The target is a bacterial DinB family protein.

Target sequence: MIDKQMVLDSMLKEIHAIRHLASKVPAGFESYRPGEKQRSMIELLRYLTYCGISGLKAGLSGNWDIGKSLAEGAAKLSLAEIPAALDRQASELKGLFAAIAPDDLSKKMIQRPGQEALPLGRFILDSGFKYLPSYKMQLFLYLKQSGQQSLNSSNLWRGEDPKPN

Starting nanobody, numbered sequentially along the chain: QVQLVESGGGLVQAGDSLRLSCAASGRNSKLDLMGWFRQAPGKERERVASIDVEDGKTDYADSVKGRFTISRDNAKRTLYLQMNTLKPEDTAVYYCAALLERGKLYWGQGTQVTVSS

The predicted pose of the binder on its target:
């Protein structure tokens, strides 16, 4: 059985790993992008500072314009400001989850305009959680292109440097 | 249209110094000379040093910290790598790297550095 705390803990672990990966961006790589239609490194990092909470804030408040405001707020973050912004998302997620009653996961229905209504528990997974590992993987691949041979699954999954030998 | 030309490689002995240069050509190129990479035989290309074009912050691979220094001369459109206390494990082809307009990573043709023991 999955409860709200299990989902929150998983999201916080993803943010921890993302924070670690953000520390690996080498000088000179902020504008790097693998293709013209892909986010740059810094654009991807800015998105990571709100992609996990954006849908949840919108769905719980009924204000589907929140994503725009969050994107605008993140648009000027420097690389140096990314860690604090990731910490703010983590803190705000804790607050959001604390306010969710256990019964709401199955009983509260969330409907994005133009889409089928979902129970809140499913909405949290579909419109909150899954963005974090998905875009974390994109960040990891960008970092591999920066030529850092030592990056591996320890960085990606545990948010730590690989152990020596 | 844009060319990156590395120079300064060669055969040296352990403990020696070398200075690599990379010149960018192309009258209207919008590129940021930002890094040096190297590739030893049978290994993947790795970042050696990089520099942020706006604030001048630098980063180095752990294996070269304290021995190598990256620098830029914006007026000459040239990137440098000062390599001191060279070791045989520094033997590689060294590539200059730039971010072209829209963030695409571009390489020079490379210059060989060989360090004999």
């Amino acid at each position: 059985m999955i409860d709200k705390q299990m989902v929150l803990d998983s999201m916080l672990k993803e943010i921890h790993a993302i924070r670690h990966l953000a520390s690996k961006v080498p000088a000179g790589f902020e504008s790097y992008r693998p293709g013209e239609k892909q986010r740059s490194m810094i654009e991807l990092l800015r998105y990571l500072t709100y992609c996990g909470i954006s849908g949840l804030k919108a769905g719980l408040s009924g204000n589907w314009d929140i994503g725009k405001s969050l994107a605008e707020g993140a648009a000027k973050l420097s690389l140096a400001e990314i860690p604090a912004a990731l910490d703010r998302q983590a803190s705000e997620l804790k607050g959001l989850f604390a306010a969710i009653a256990p019964d709401d996961l199955s009983k509260k229905m969330i409907q994005r305009p133009g889409q089928e209504a979902l129970p809140l528990g499913r909405f949290i997974l579909d419109s909150g959680f899954k963005y974090l590992p998905s875009y974390k993987m994109q960040l990891f691949l960008y970092l591999k292109q920066s030529g850092q041979q030592s990056l591996n699954s320890s960085n990606l999954w545990r948010g730590e440097d690989p152990k020596p030998n | 249209q844009v060319q990156l030309v590395e120079s300064g490689g060669g055969l040296v002995q352990a403990g020696d110094s070398l200075r690599l240069s990379c010149a960018a050509s192309g009258r209207n190129s919008k590129l940021d000379l930002m890094g040096w990479f190297r590739q030893a035989p049978g290994k993947e290309r790795e970042r050696v040093a990089s520099i942020d074009v706006e604030d001048g912050k630098t980063d180095y691979a752990d294996s070269v910290k304290g021995r190598f220094t990256i620098s830029r001369d914006n007026a000459k459109r040239t990137l440098y790598l000062q390599m001191n206390t060279l070791k045989p494990e520094d033997t590689a082809v060294y590539y200059c790297a730039a971010l072209l307009e829209r963030g695409k990573l571009y390489w020079g043709q490379g210059t060989q550095v060989t360090v004999s023991s």

All structures and outcomes here were predicted by computer, and none was measured in an experiment.

The first trial made the change R102W in the nanobody's CDR3, where Arg102 had a salt bridge to target Glu36 and a backbone hydrogen bond to target Arg33. Predicted binding was stronger, and this became the working design. Trp102 kept the backbone bond and lay against target Arg33, Gly35 and Glu36, so its broad ring probably more than repaid the lost charge pair.

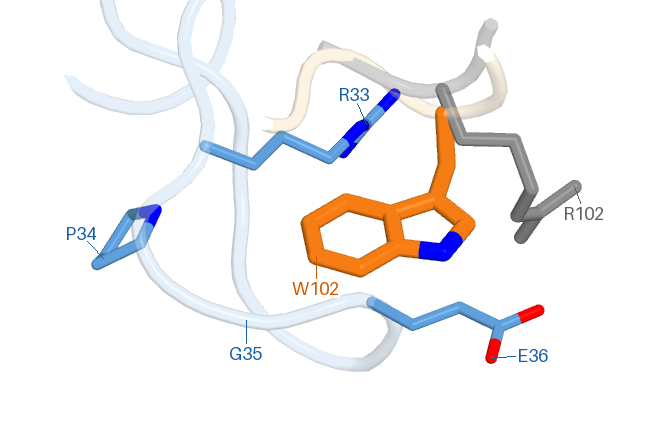
R102W beside target Arg33, Gly35 and Glu36, with the old side chain gray, the new one orange and target residues blue. In every panel, a dashed line is a polar contact in that particular model; the discussion ignores those that don't recur across predictions.

Next came K57R in CDR2 with W102S and K104P in CDR3. Lys57 had grazed target Ala27, Lys104 had grazed Arg33, and Trp102 had its newly gained contacts. Predicted binding weakened, and the changes were dropped. Arg57 reached target Glu30, but Ser102 gave up the ring's packing and the backbone bond, and proline may have constrained the loop unfavorably.

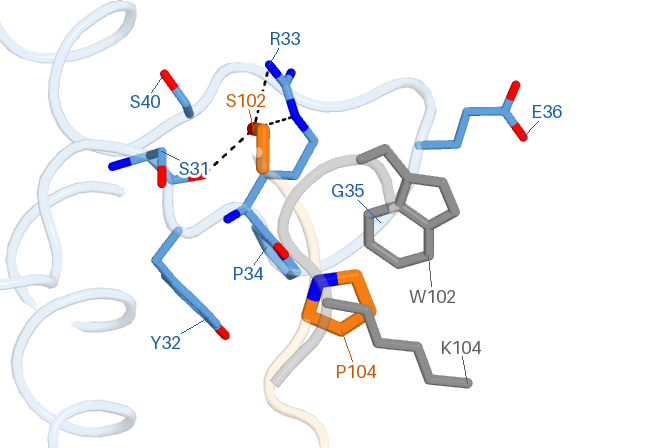
W102S and K104P near target Ser31 through Glu36.

The third trial paired L33G in CDR1 with D52S in CDR2. Leu33 had no consistent target contact, while Asp52 sat near the like charge of target Glu30. The pair strengthened predicted binding and was carried forward. Gly33 lightly touched target Gly28 and Phe29, Ser52 rested against Ala27, and binder Asp32 gained a hydrogen bond to target Ser31. Closer approach of CDR1, relief of repulsion, or both could explain the gain.

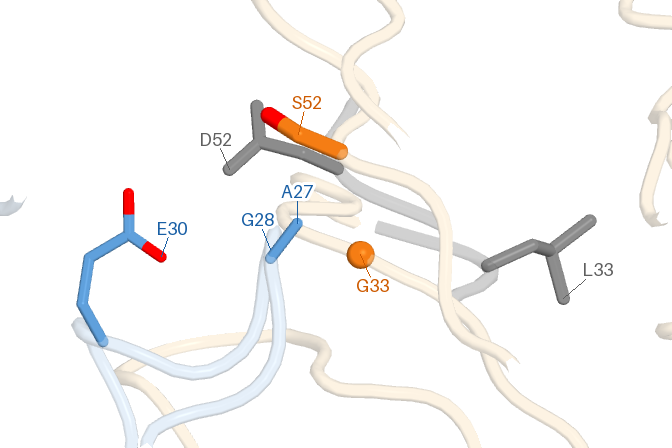
D52S and L33G with target Ala27, Gly28 and Glu30.

G33L was then tried with I51L in CDR2. Gly33 had brushed target Gly28 and Phe29, and Ile51 had brushed Ala27 and Gly28. Predicted binding was much weaker, so the working design stood. Leu51 touched what isoleucine had, but Leu33 made no lasting contact and binder Asp32 lost its bond to target Ser31. This suggested that a side chain at position 33 kept CDR1 from settling against the target.

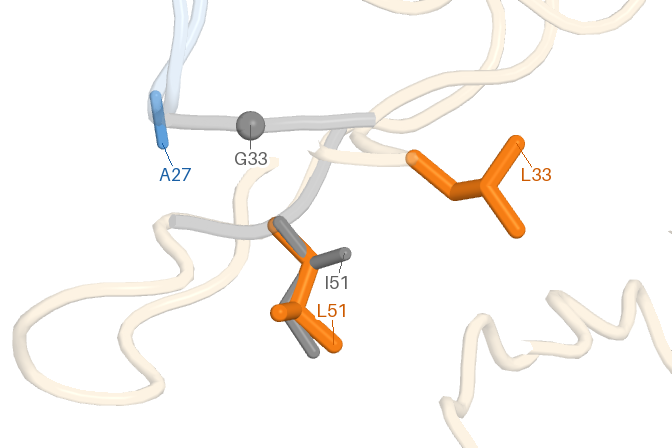
G33L and I51L near target Ala27, with the old binder laid onto the new pose.

The fifth trial combined K57R, L99N and W102G. Lys57 lay at the edge of target Ala27, Leu99 in CDR3 leaned on Phe29 and Tyr32, and Trp102 covered Arg33, Gly35 and Glu36. Predicted binding grew stronger, and all three changes entered the working design. Arg57 formed a salt bridge with target Glu30. Asn99 kept the aromatic contacts and added hydrogen bonds to target Ser31 and the Gly28 backbone, while Gly102 made little contact. The new polar pairings plausibly outweighed the lost ring, though no change was tested alone.

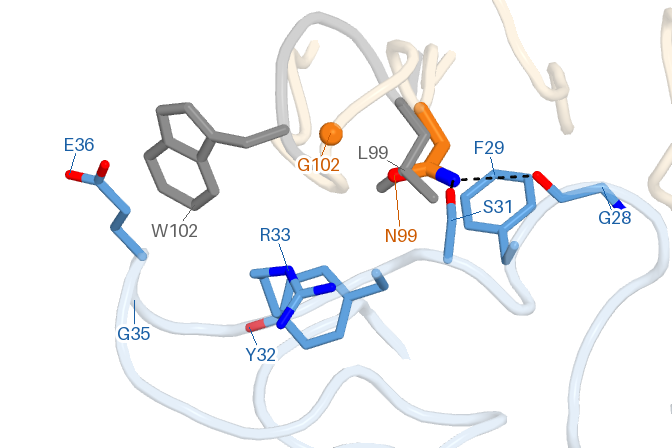
L99N and W102G with target Gly28, Phe29, Ser31, Tyr32, Arg33 and Glu36.

M34F in CDR1 and D59L in CDR2 followed. Met34 had only skimmed target Phe29, whereas Asp59 lay against Pro26 and Ala27 and hydrogen-bonded to the Ala27 backbone. Predicted binding stayed about the same, and neither change was kept. Both new side chains touched the target only lightly. Asp59's bond was apparently dispensable here, perhaps because binder Ser50 also bonded to Ala27.

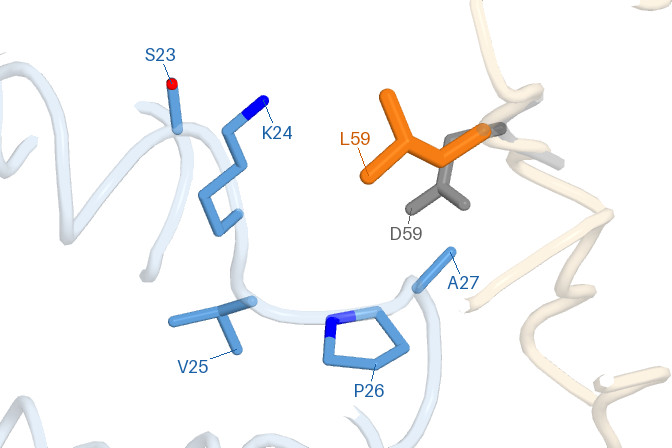
D59L beside target Ser23 through Ala27.

The seventh trial introduced D32H, G33L and S50M. In the working design, Asp32 hydrogen-bonded to target Ser31, and Gly33 had a backbone-to-backbone bond with Gly28. Ser50, in CDR2, nestled against target Pro26 and Phe29 while bonding to the Ala27 backbone. The variant was predicted to bind far more weakly and was discarded. It could not be placed reliably on the target, leaving its contacts unknown, but larger side chains at 33 and 50 may have crowded the target loop.

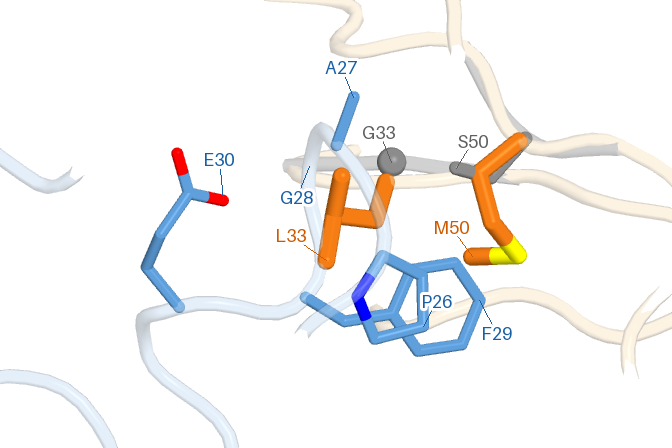
S50M and G33L near target Pro26 through Glu30, with the variant laid onto the earlier design's pose.

G33D was next combined with L100R and L105F in CDR3. Gly33 bonded to target Gly28, Leu100 just reached Ser31, and Leu105 fitted against Phe29, Tyr32 and Ser146. Much weaker predicted binding ruled the set out. No dependable binding arrangement emerged. Losing glycine was again a plausible cause, although phenylalanine might also have overfilled the space at 105.

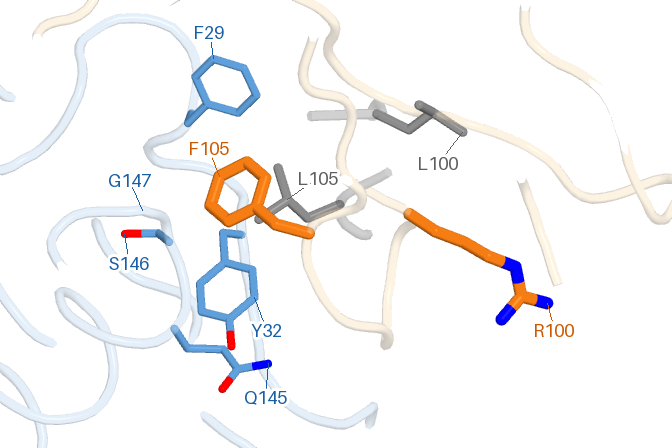
L105F and L100R with target Phe29, Tyr32 and Ser146.

The ninth trial made D32I and S52D. Asp32 had its bond to target Ser31, and Ser52 lightly touched Ala27 and Gly28. There was little difference in predicted binding, and the working design was retained. Ile32 only brushed the target, Asp52 again approached target Glu30, and Gly33's backbone bond disappeared. Tolerance of the restored aspartate hinted that L33G had mattered more than D52S in the third trial, though the surroundings had since changed.

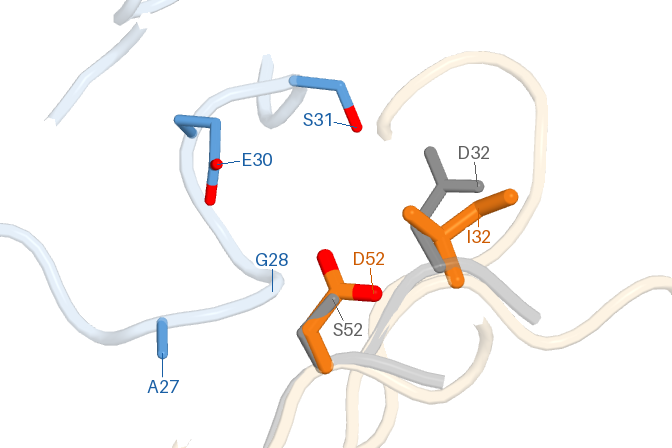
S52D and D32I beside target Ala27, Gly28, Glu30 and Ser31.

Then G35F, in CDR1, was paired with D59L. Gly35 had slight contact with target Phe29, and Asp59 held Pro26 and Ala27. Predicted binding became far weaker, and the pair was set aside. The complex was too uncertain to read contacts from. Since D59L had been tolerated earlier, the likelier cause was a bulky ring at 35 competing for room with target Phe29.

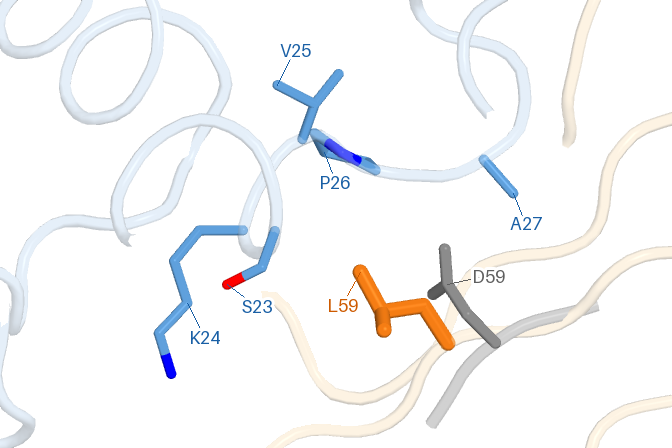
D59L with target Ser23 through Ala27.

The eleventh trial brought together S52L, N99M and G103T. Ser52 skimmed target Ala27 and Gly28, Asn99 bonded to Gly28 and Ser31 beside the aromatic rings, and Gly103 in CDR3 bonded backbone to backbone with Arg33. These changes left predicted binding much weaker and were not adopted. Leu52 gained packing and Met99 still met target Phe29 and Tyr32, but the hydrogen bonds from 99 and 103 vanished, as did Arg57's salt bridge. Greasy contact evidently did not replace those polar links.

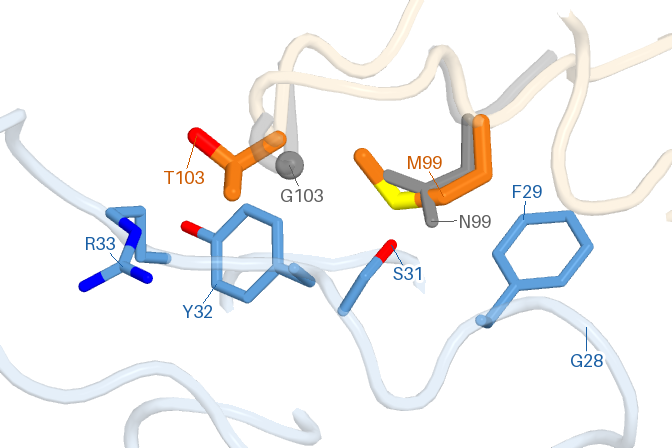
N99M and G103T with target Gly28, Phe29, Ser31, Tyr32 and Arg33.

D32I was also tried with G102S. Asp32 bonded to target Ser31, and Gly102 made glancing contact with Ser31 and Arg33. Predicted binding was essentially unchanged, so the working design stayed. Both replacements sat loosely against the target, suggesting that Asp32's bond contributed little and that a small side chain fitted at 102.

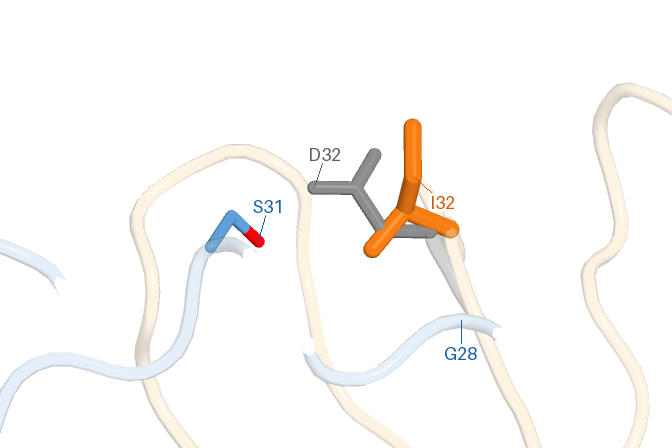
D32I near target Gly28 and Ser31.

The thirteenth trial made G35M and G103K, replacing the glycines that grazed target Phe29 and bonded to Arg33, respectively. The result was far weaker predicted binding, and both changes were rejected. Met35 pressed against target Phe29 and Lys103 formed a salt bridge with Glu36, yet the backbone bonds from binder positions 33 and 103 were lost. The added side chains probably disturbed the close fit between the loops.

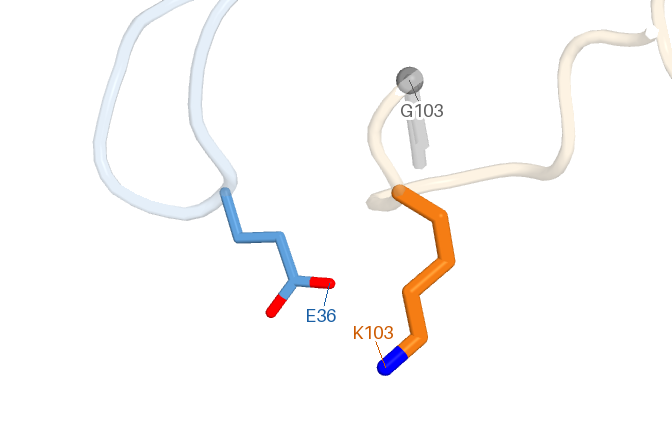
G103K with target Glu36, with the old binder laid onto the new pose.

S50T was tested alone, at the serine that touched target Pro26 and Phe29 and bonded to the Ala27 backbone. Predicted binding held roughly level, and serine was kept. Threonine reproduced these contacts, presumably because it retained the hydroxyl and added only a methyl group.

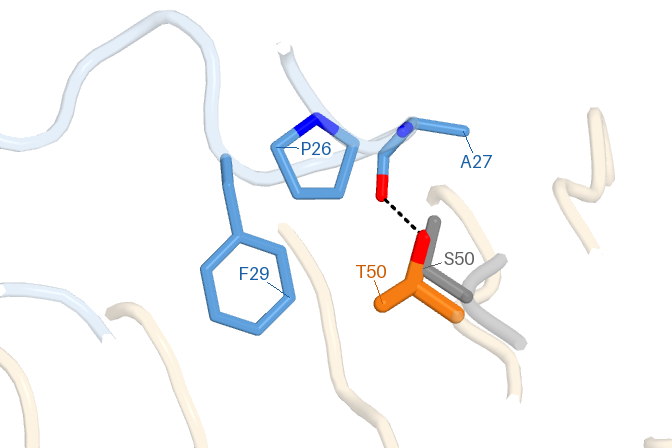
S50T beside target Pro26, Ala27 and Phe29.

The fifteenth trial combined G33L, D59F and G103R. The glycines had backbone bonds to target Gly28 and Arg33, and Asp59 lay against Pro26 and Ala27. Predicted binding was again much weaker, and the changes were abandoned. No trustworthy placement was found. The result fitted earlier losses on replacing either glycine, though it could not apportion the blame.

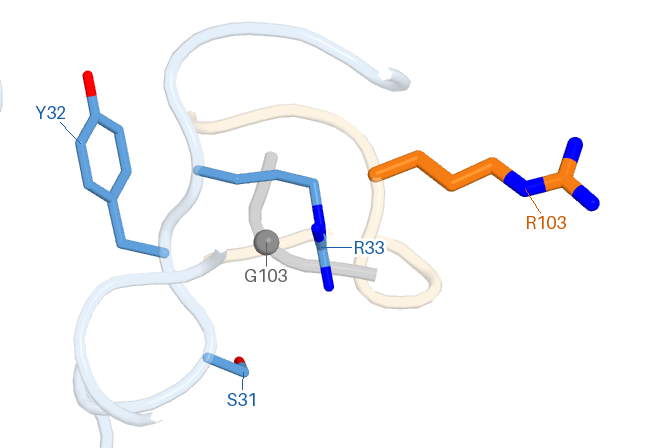
G103R near target Ser31, Tyr32 and Arg33, with the variant laid onto the earlier design's pose.

The best design overall came from the fifth trial and differed from the start by L33G, D52S, K57R, L99N and R102G. Its interface was modelled with confidence, and its predicted binding was far stronger than the starting nanobody's.

Final sequence: QVQLVESGGGLVQAGDSLRLSCAASGRNSKLDGMGWFRQAPGKERERVASISVEDGRTDYADSVKGRFTISRDNAKRTLYLQMNTLKPEDTAVYYCAANLEGGKLYWGQGTQVTVSS

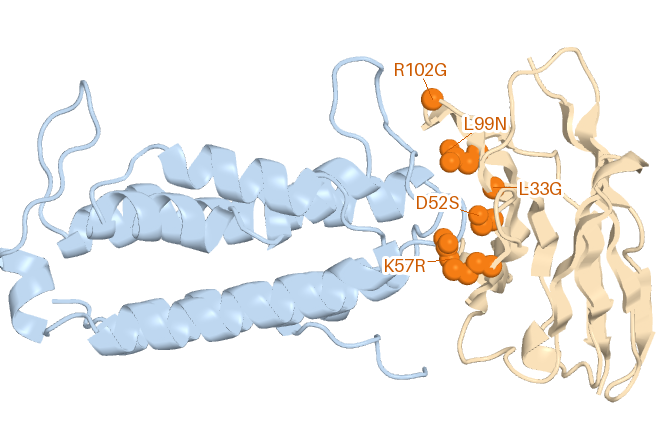
The whole final complex, with the target pale blue, the binder pale orange and side chains that differ from the start as orange spheres.

For this target, the predictions favored a close fit to the loop from Pro26 to Arg33. That meant glycine at binder positions 33, 35 and 103, a small hydroxyl side chain at 50 for the target's Ala27 backbone, and arginine at 57 for Glu30. It also meant asparagine at 99, bonding to target Gly28 and Ser31 while touching Phe29 and Tyr32. Binder Phe37, Ala97 and Leu105 completed the hydrophobic surroundings of target Phe29, while framework residues Glu44, Arg45, Arg47 and Trp107 met a second stretch from target Ser146 to Ser150.

Binder positions 32, 34, 52, 59 and 102 appeared more forgiving. The main thing the predictions argued against was adding side chains at the three close-fitting glycines, even to gain a salt bridge, followed by trading Asn99's hydrogen bonds for hydrophobic bulk. Most changes were made in groups, so these preferences remain inferences about individual positions.